The target is an adenylyltransferase/cytidyltransferase family protein from Halobacteria. Its site spans helices, loops and strands, with many charged side chains and a few hydrophobic ones.

Target sequence: MSREIVGHVHGRFQPFHGGHLAYLRWAADECDELFVGVTNADPSHVRDESADPERSEPRNNPFRYHERDRMISAAVADADLGVPVRVLPFPVNRPELWEHYAPADAVHFLRVLEDWHEVKADRLREHGREVRTVRAERTVSGTEIRRRMAAGDDSWREDVPAGVSAVLDDVDGPARVRDLW

Starting design, a four-helix minibinder of 70 residues: SAKELFIFALNYFEEDEEFYAIMKKYSKSDSDEAFEEFKEAMKEFLEKNIGMDLPDETLREIFKLLTAFR

In silico complex, binder last:
Amino acid sequence: MSREIVGHVHGRFQPFHGGHLAYLRWAADECDELFVGVTNADPSHVRDESADPERSEPRNNPFRYHERDRMISAAVADADLGVPVRVLPFPVNRPELWEHYAPADAVHFLRVLEDWHEVKADRLREHGREVRTVRAERTVSGTEIRRRMAAGDDSWREDVPAGVSAVLDDVDGPARVRDLW
Amino acid sequence: SAKELFIFALNYFEEDEEFYAIMKKYSKSDSDEAFEEFKEAMKEFLEKNIGMDLPDETLREIFKLLTAFR
Repeated sequence: MSREIVGHVHGRFQPFHGGHLAYLRWAADECDELFVGVTNADPSHVRDESADPERSEPRNNPFRYHERDRMISAAVADADLGVPVRVLPFPVNRPELWEHYAPADAVHFLRVLEDWHEVKADRLREHGREVRTVRAERTVSGTEIRRRMAAGDDSWREDVPAGVSAVLDDVDGPARVRDLW
Repeated sequence: SAKELFIFALNYFEEDEEFYAIMKKYSKSDSDEAFEEFKEAMKEFLEKNIGMDLPDETLREIFKLLTAFR
């Protein structure tokens, strides 16, 4: 019996959308269990030299960790990724915390959208993590989804799984985004 | 470190159209002129969006990382 592969992906997911689901599916095809790490989940995970959290959080990150967890979980429940999926925070700028959120032997799957995304792979490898990359193109944008929400343009629903749309409606997501825009 | 700040920004501003427009525009040349334009644009963007003010030397190091992959 071959060794089990534990995979890890991470993203901001503001909100989770169809492009992110495609990313999860690619990673799921390469592993036996998938951890989905949500970045910027907890303000205490941001280093001291980072942004002023009081000025930035609502406008740039309208959805809280527990809301993004619900979105991802709903999308995964409807999708057949073929492996168990676990959603956890991933404090990307706090490597000393990674072992609490990502198994040490997990393979990190990264999309390289621009050449400089390789800096993320380099950082993970410097900390002993195995990384597999794929060249990808952005087909859906979280910013564009939020822009359409703010404009009252319901076409954003075409770019998210139905379960994500339902969570967004439940938390009054489009109205929240409009008020922050 | 500059690398840690670069990765922070990549994740914090993931899929932010304005951020990526700056990064893509200034990723193609390592000239001093390109750096000065990058610095001005990025300082303005970071202050506006997260209240961050980075030293010039930190922005230079970030620029080196950005252009190393061109």

All structures and outcomes here are computational predictions rather than measurements. Each step mutates the current lead, the best binder so far, and is compared with it.

## Step 1

What do Glu4Asp in helix 1 and Glu17Trp in helix 2 do?

The variant roughly ties with the start in silico and is not kept. Asp4 retains the salt bridge to target Arg123 but loses a backbone hydrogen bond to target Asn93. Position 17 trades packing on target Thr143 for Arg138 and sheds a like-charge pairing.

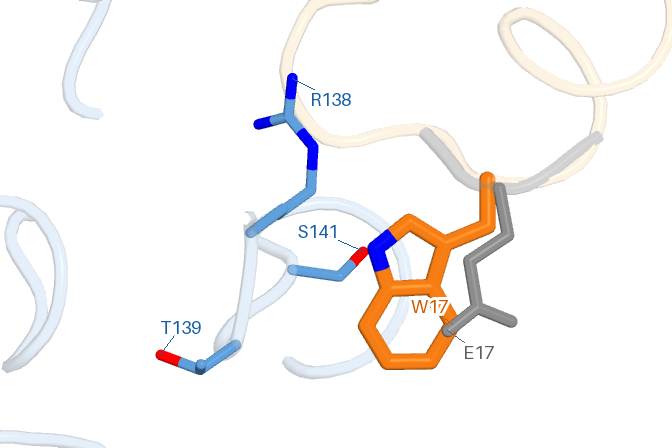
Glu17Trp near target Arg138, with the old side chain gray, the new one orange and target residues blue. Each close-up shows one of several predicted models, with close polar atoms joined by dashes; the discussion ignores those that don't recur across predictions.

## Step 2

How do Asn49Glu in helix 3 and Phe69Arg in helix 4 fare?

They make little computed difference, so the start stays. Glu49 hydrogen-bonds to target Asn60 and Arg69 pairs with target Asp122, perhaps offsetting the lost ring's contacts with target Trp116 and Val119.

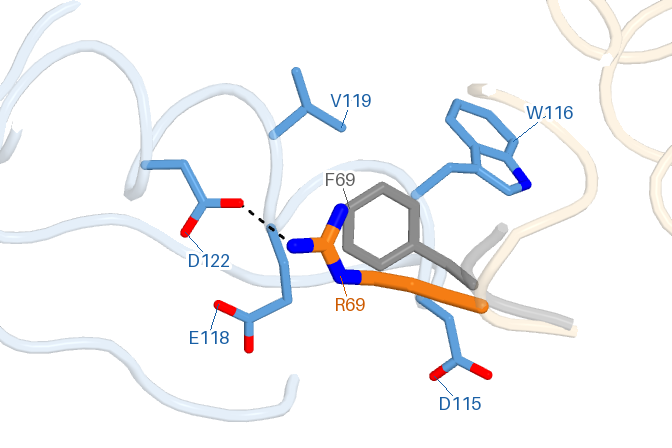
Phe69Arg beside target Asp115, Glu118 and Asp122.

## Step 3

What follows from Leu5Thr and Ile7Ala in helix 1, with Glu14Asp in the next loop?

This design outperforms the start in silico and becomes the current lead. Ala7 still meets target Arg123 but no longer Val119, Asp14 preserves the hydrogen bonds to target Arg12, and Thr5 stays peripheral. Binder Leu10 now reaches target Val119, suggesting that the helix settles differently, though no single mutation can be credited.

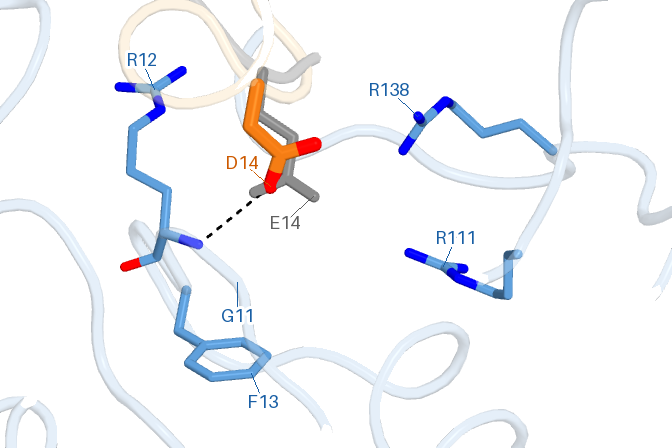
Glu14Asp beside target Arg12, Arg111 and Arg138.

## Step 4

Suppose helix 1 takes Glu4Pro and Asn11Ala: what happens?

The pair underperforms in silico and is dropped. Pro4 gives up the salt bridge to target Arg123, while Ala11 cannot make asparagine's hydrogen bonds to target His10 and Lys120. Either polar loss could be responsible.

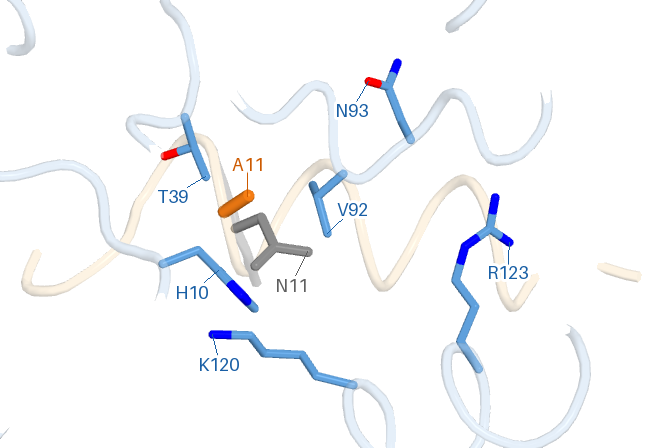
Asn11Ala near target His10, Val92 and Lys120.

## Step 5

What is the effect of Tyr12Glu in helix 1 with the reversal Asp14Glu?

The prediction is about level, leaving the current lead in place. Glu12 hydrogen-bonds to target Asn40 but lacks the ring's packing against it and Val46. Glu14 keeps one bond to target Arg12, and its backbone finds target Arg138.

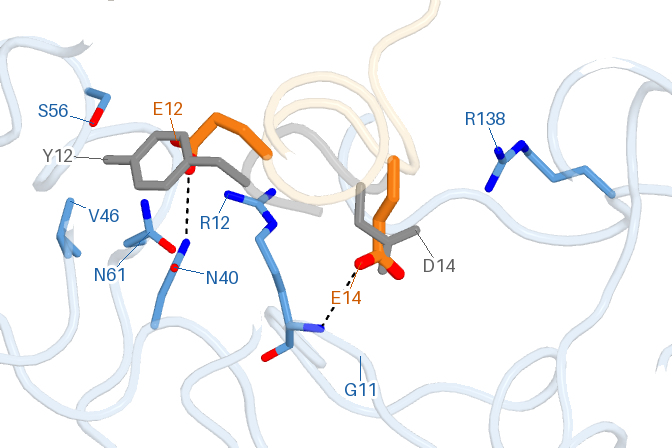
Tyr12Glu and Asp14Glu near target Arg12, Asn40 and Arg138.

## Step 6

How does the binder respond to Thr5Glu in helix 1 and Tyr20Glu in helix 2?

It outperforms the current lead in silico, and both mutations carry forward. Tyr20 hydrogen-bonds to target His117 and Arg138, whereas Glu20 bonds to Trp116 and His117, despite the target's nearby Glu114. Glu5 only grazes target Arg47, though their opposite charges may help. The gain comes even as binder Asn11 loses its bonds to target His10 and Lys120.

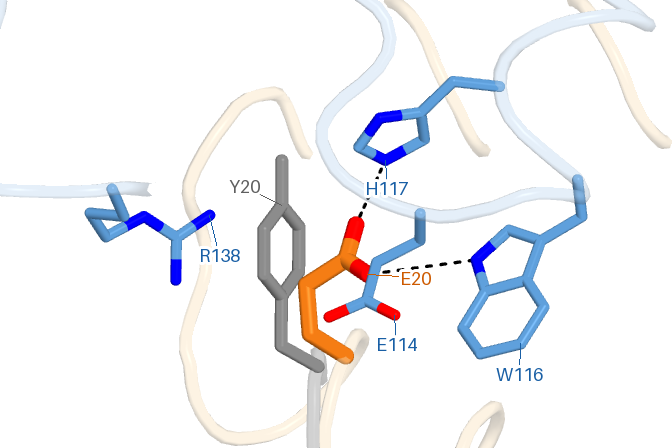
Tyr20Glu among target Glu114, Trp116 and His117.

## Step 7

What about adding acids to helix 1 through Ala7Asp and Phe13Glu?

The variant underperforms by a wide margin in silico and is discarded. No reliable complex is predicted, so contacts cannot explain why. Charge may be unwelcome where Ala7 rests against target Arg123, or Phe13, which hardly meets the target, may support the binder's fold.

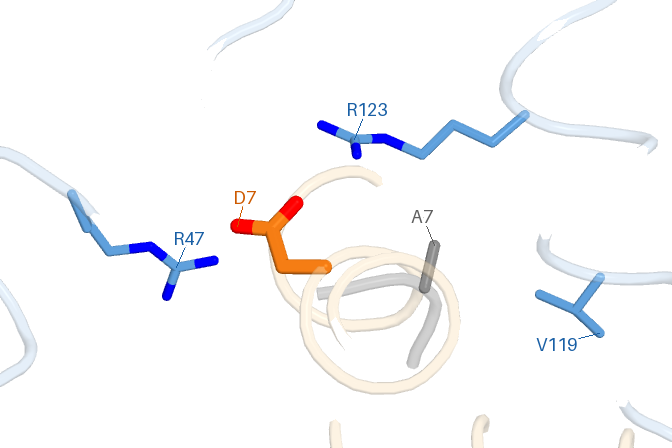
Ala7Asp overlaid on the earlier pose, near target Val119 and Arg123.

## Step 8

Where do Lys3Asn in helix 1 and the loop mutation Ile50His leave the design?

It roughly matches the current lead in silico, and neither is retained. Asn3 replaces a salt bridge to target Glu126 with a hydrogen bond. His50 leans on target Ser56 instead of pairing backbones with target Asp52.

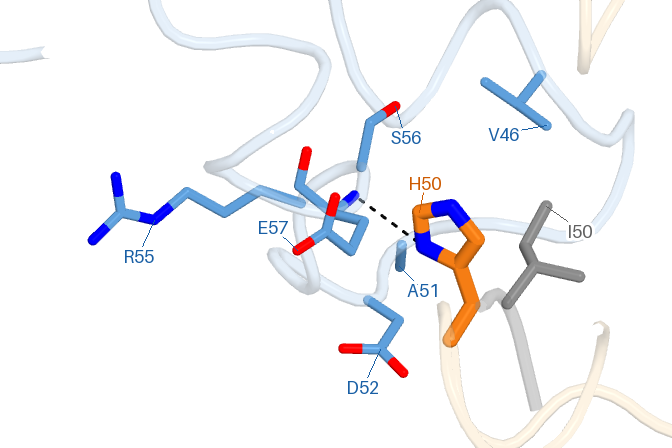
Ile50His near target Asp52 and Ser56.

## Step 9

What happens when Glu4Tyr and Glu20Gln remove two charges?

Little changes in silico, and the current lead stands. Tyr4 lies against target Arg123 and bonds to the backbone of target Asn93, plausibly compensating for the lost salt bridge. Gln20 switches its hydrogen bonding from target Trp116 and His117 to Arg138.

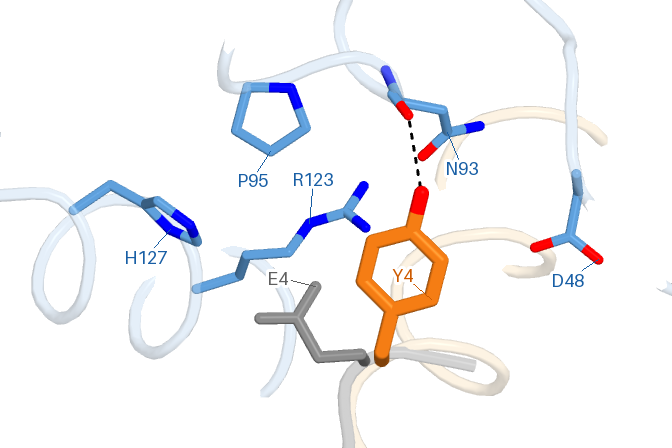
Glu4Tyr beside target Asn93 and Arg123.

## Step 10

How do Glu4Asp, Phe8Trp and Glu20Val behave together?

They underperform in silico and are set aside. Asp4 pairs with target Arg47 and Arg123, but the pose shifts. The bulkier Trp8 in helix 1 loses target Val46 and Arg47, and Val20's side chain cannot hydrogen-bond to target Trp116 or His117.

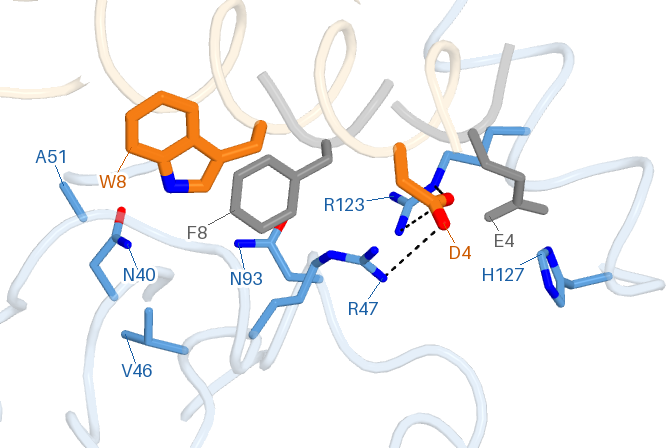
Phe8Trp and Glu4Asp near target Arg47, Asn93 and Arg123.

## Step 11

What comes of Leu10Ile in helix 1 and Leu66Ala in helix 4?

In silico, the result underperforms the current lead, which stays. Ile10 adds contact with target Trp116, while Ala66 is too short to keep leucine's hold on that ring. Lost packing may be the cause, although isoleucine also suits helices less well.

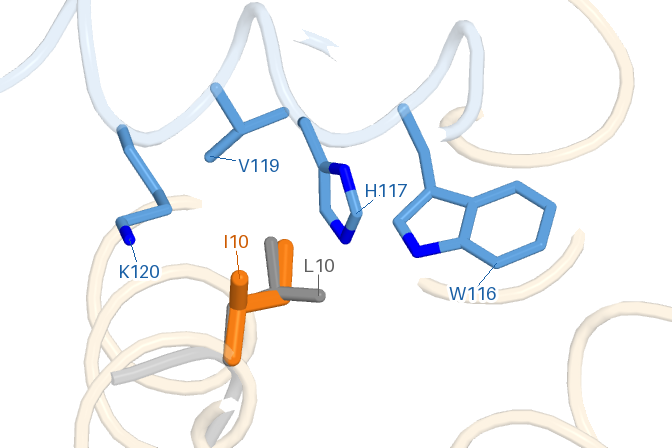
Leu10Ile beside target Trp116, Val119 and Lys120.

## Step 12

What if Leu10Glu accompanies Glu47Leu in helix 3?

This pair underperforms heavily in silico and is rejected. Glu10 keeps contact with target Lys120 but leaves Val119, bringing charge beside a hydrophobic patch. Leu47 forfeits the salt bridge and backbone hydrogen bond to target Arg55. Both may contribute.

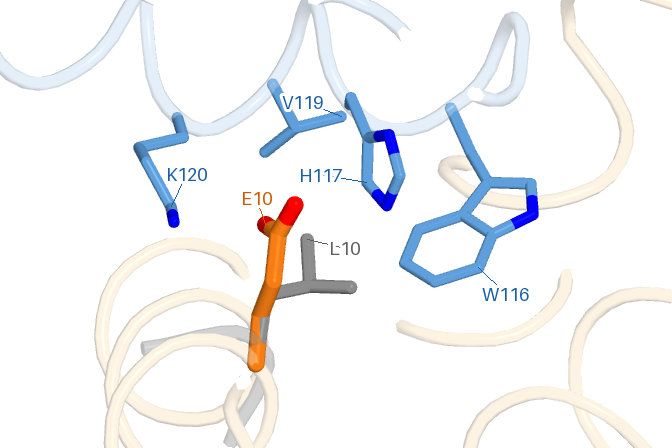
Leu10Glu near target His117, Val119 and Lys120.

## Step 13

How does the design fare with Glu5Ala and Glu47Ile?

It underperforms in silico, so both glutamates stay. Ala5 has no steady partner, and Ile47 merely brushes target Arg55. As Glu5 makes little contact in the current lead, the missing salt bridge at binder position 47 seems the likelier cause.

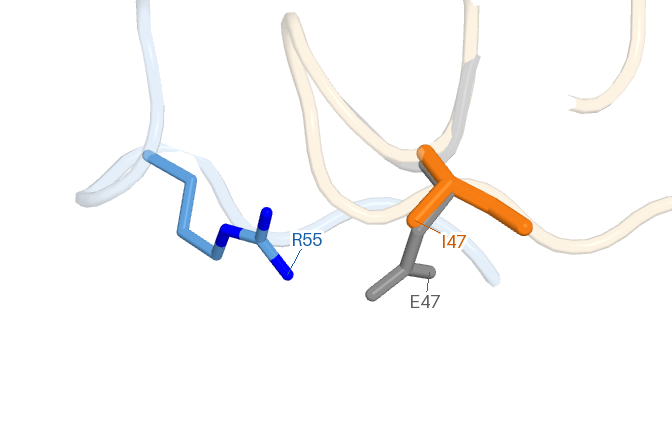
Glu47Ile beside target Arg55.

## Step 14

What results from Phe8Tyr, the loop mutation Glu15Thr and Glu20Thr?

The trio underperforms in silico and is not adopted. Short, neutral Thr15 loses the salt bridge to target Arg111 and the hydrogen bond to target His20. Tyr8 leaves target Val46 and Arg47, and Thr20 bonds to target Arg138 instead of Trp116 and His117. These effects cannot be separated.

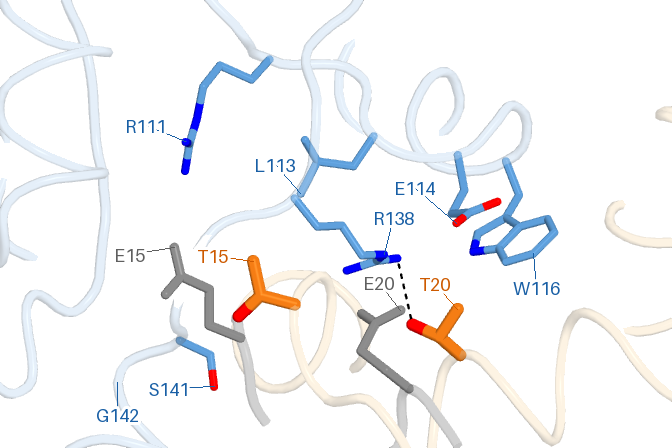
Glu15Thr and Glu20Thr near target Arg111, Glu114 and Arg138.

## Step 15

What do the conservative helix 2 mutations Glu17Asp and Met23Leu do?

Together they outperform the current lead in silico and are kept. Asp17 adds a salt bridge to target Arg138 while still engaging target Ser141 and Thr143. Leu23 rests on target Trp116, as methionine does. The new bridge is a plausible reason, but it is not tested alone.

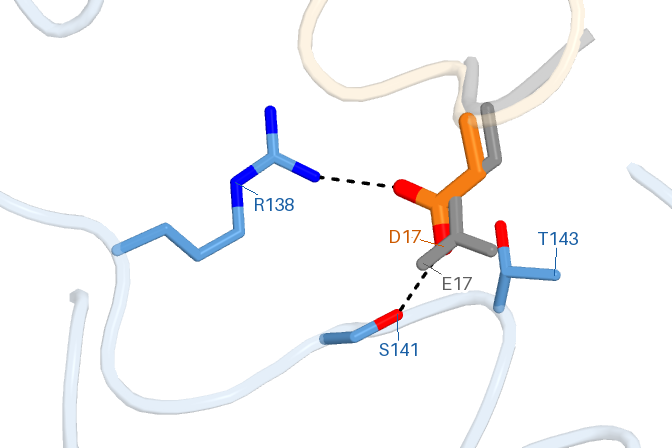
Glu17Asp among target Arg138, Ser141 and Thr143.

## Step 16

How do Phe6Ile in helix 1 and the loop mutation Met52Tyr turn out?

The variant underperforms in silico and is dropped. Tyr52 gains a hydrogen bond to target Arg47 and contact with target Ala51. However, Ile6 loses target Trp116 and only skims Val119, suggesting that the aromatic packing matters more.

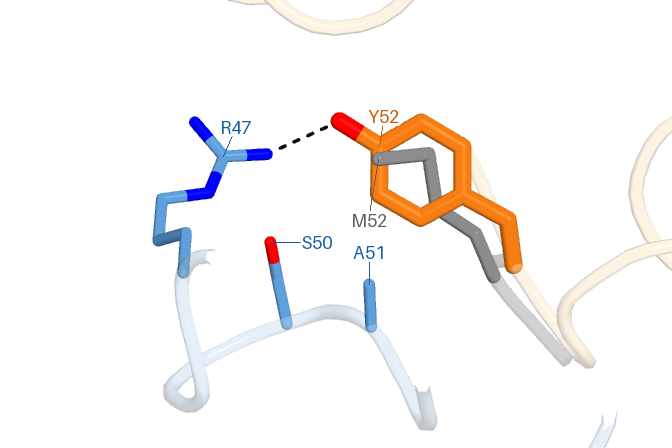
Met52Tyr near target Arg47, Ser50 and Ala51.

## Step 17

What is the outcome of Glu4Arg, Asn11Tyr and Leu23Trp?

This combination underperforms severely in silico and is discarded. Arg4 puts a positive charge where glutamate pairs with target Arg123, and binder Lys3 loses its salt bridges. Tyr11 touches more of the target than asparagine does, but its bulk may displace helix 1. Trp23 still meets target Trp116.

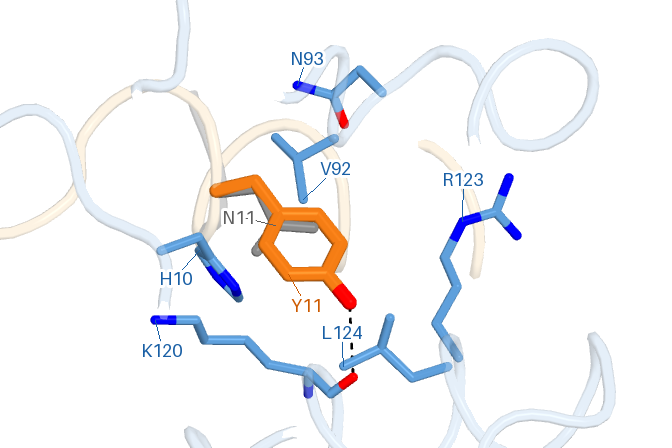
Asn11Tyr among target Val92, Asn93, Lys120 and Arg123.

## Step 18

What happens when Glu20Tyr and Leu23Met restore two starting residues?

The reversal underperforms in silico, so the current lead holds. Tyr20 bonds to target His117 but no longer to Trp116, while Met23 keeps its contact with that tryptophan. This fits a preference for Glu20, Leu23 or both.

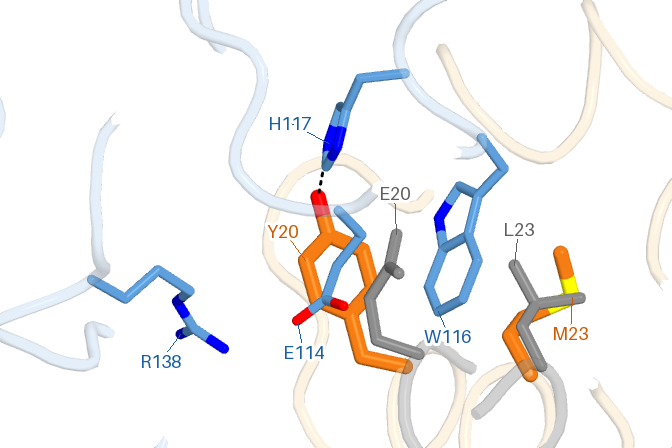
Glu20Tyr and Leu23Met near target Trp116, His117 and Arg138.

## What this target wants

The best design comes from step 15 and far outperforms the start in silico, with a confidently predicted interface. It carries Leu5Glu, Ile7Ala, Glu14Asp, Glu17Asp, Tyr20Glu and Met23Leu.

Final sequence: SAKEEFAFALNYFDEDDEFEAILKKYSKSDSDEAFEEFKEAMKEFLEKNIGMDLPDETLREIFKLLTAFR

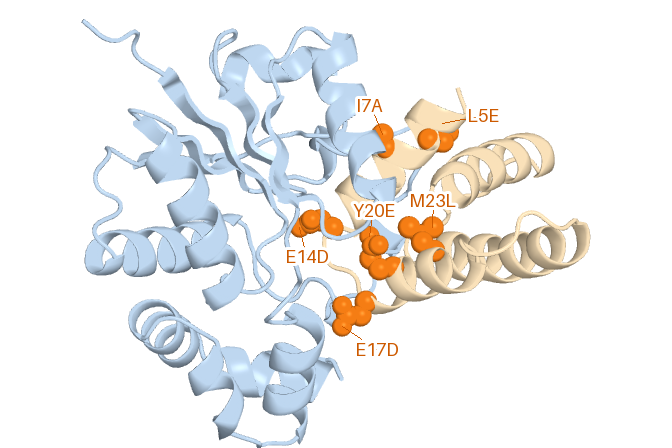
The final complex, with the target pale blue, the binder pale orange and mutated side chains as orange spheres.

The predictions favor a hydrophobic cluster around target Trp116 and Val119, supplied by binder Phe6, Leu10, Leu23, Leu66 and Phe69. Binder Phe8 and Tyr12 add aromatic packing near target Val46, while compact Ala7 and polar Asn11 meet target Arg123 and Asn93, respectively.

Around this core they favor acids. Binder Glu4, Glu5, Asp14, Glu15, Asp17 and Glu47 pair with target Arg123, Arg47, Lys120, Arg111, Arg138 and Arg55, in that order, and binder Glu20 hydrogen-bonds to target Trp116 and His117. Some substitutions appear tolerated when they bring replacement contacts, as at binder positions 4, 12 and 69.

Because mutations come in groups, individual preferences remain inferences. The predictions favor avoiding charge at binder positions 7, 10 and 13, smaller side chains at 6 and 66, extra bulk at 8 and 11, proline or arginine at 4, and loss of the acids at 15 and 47.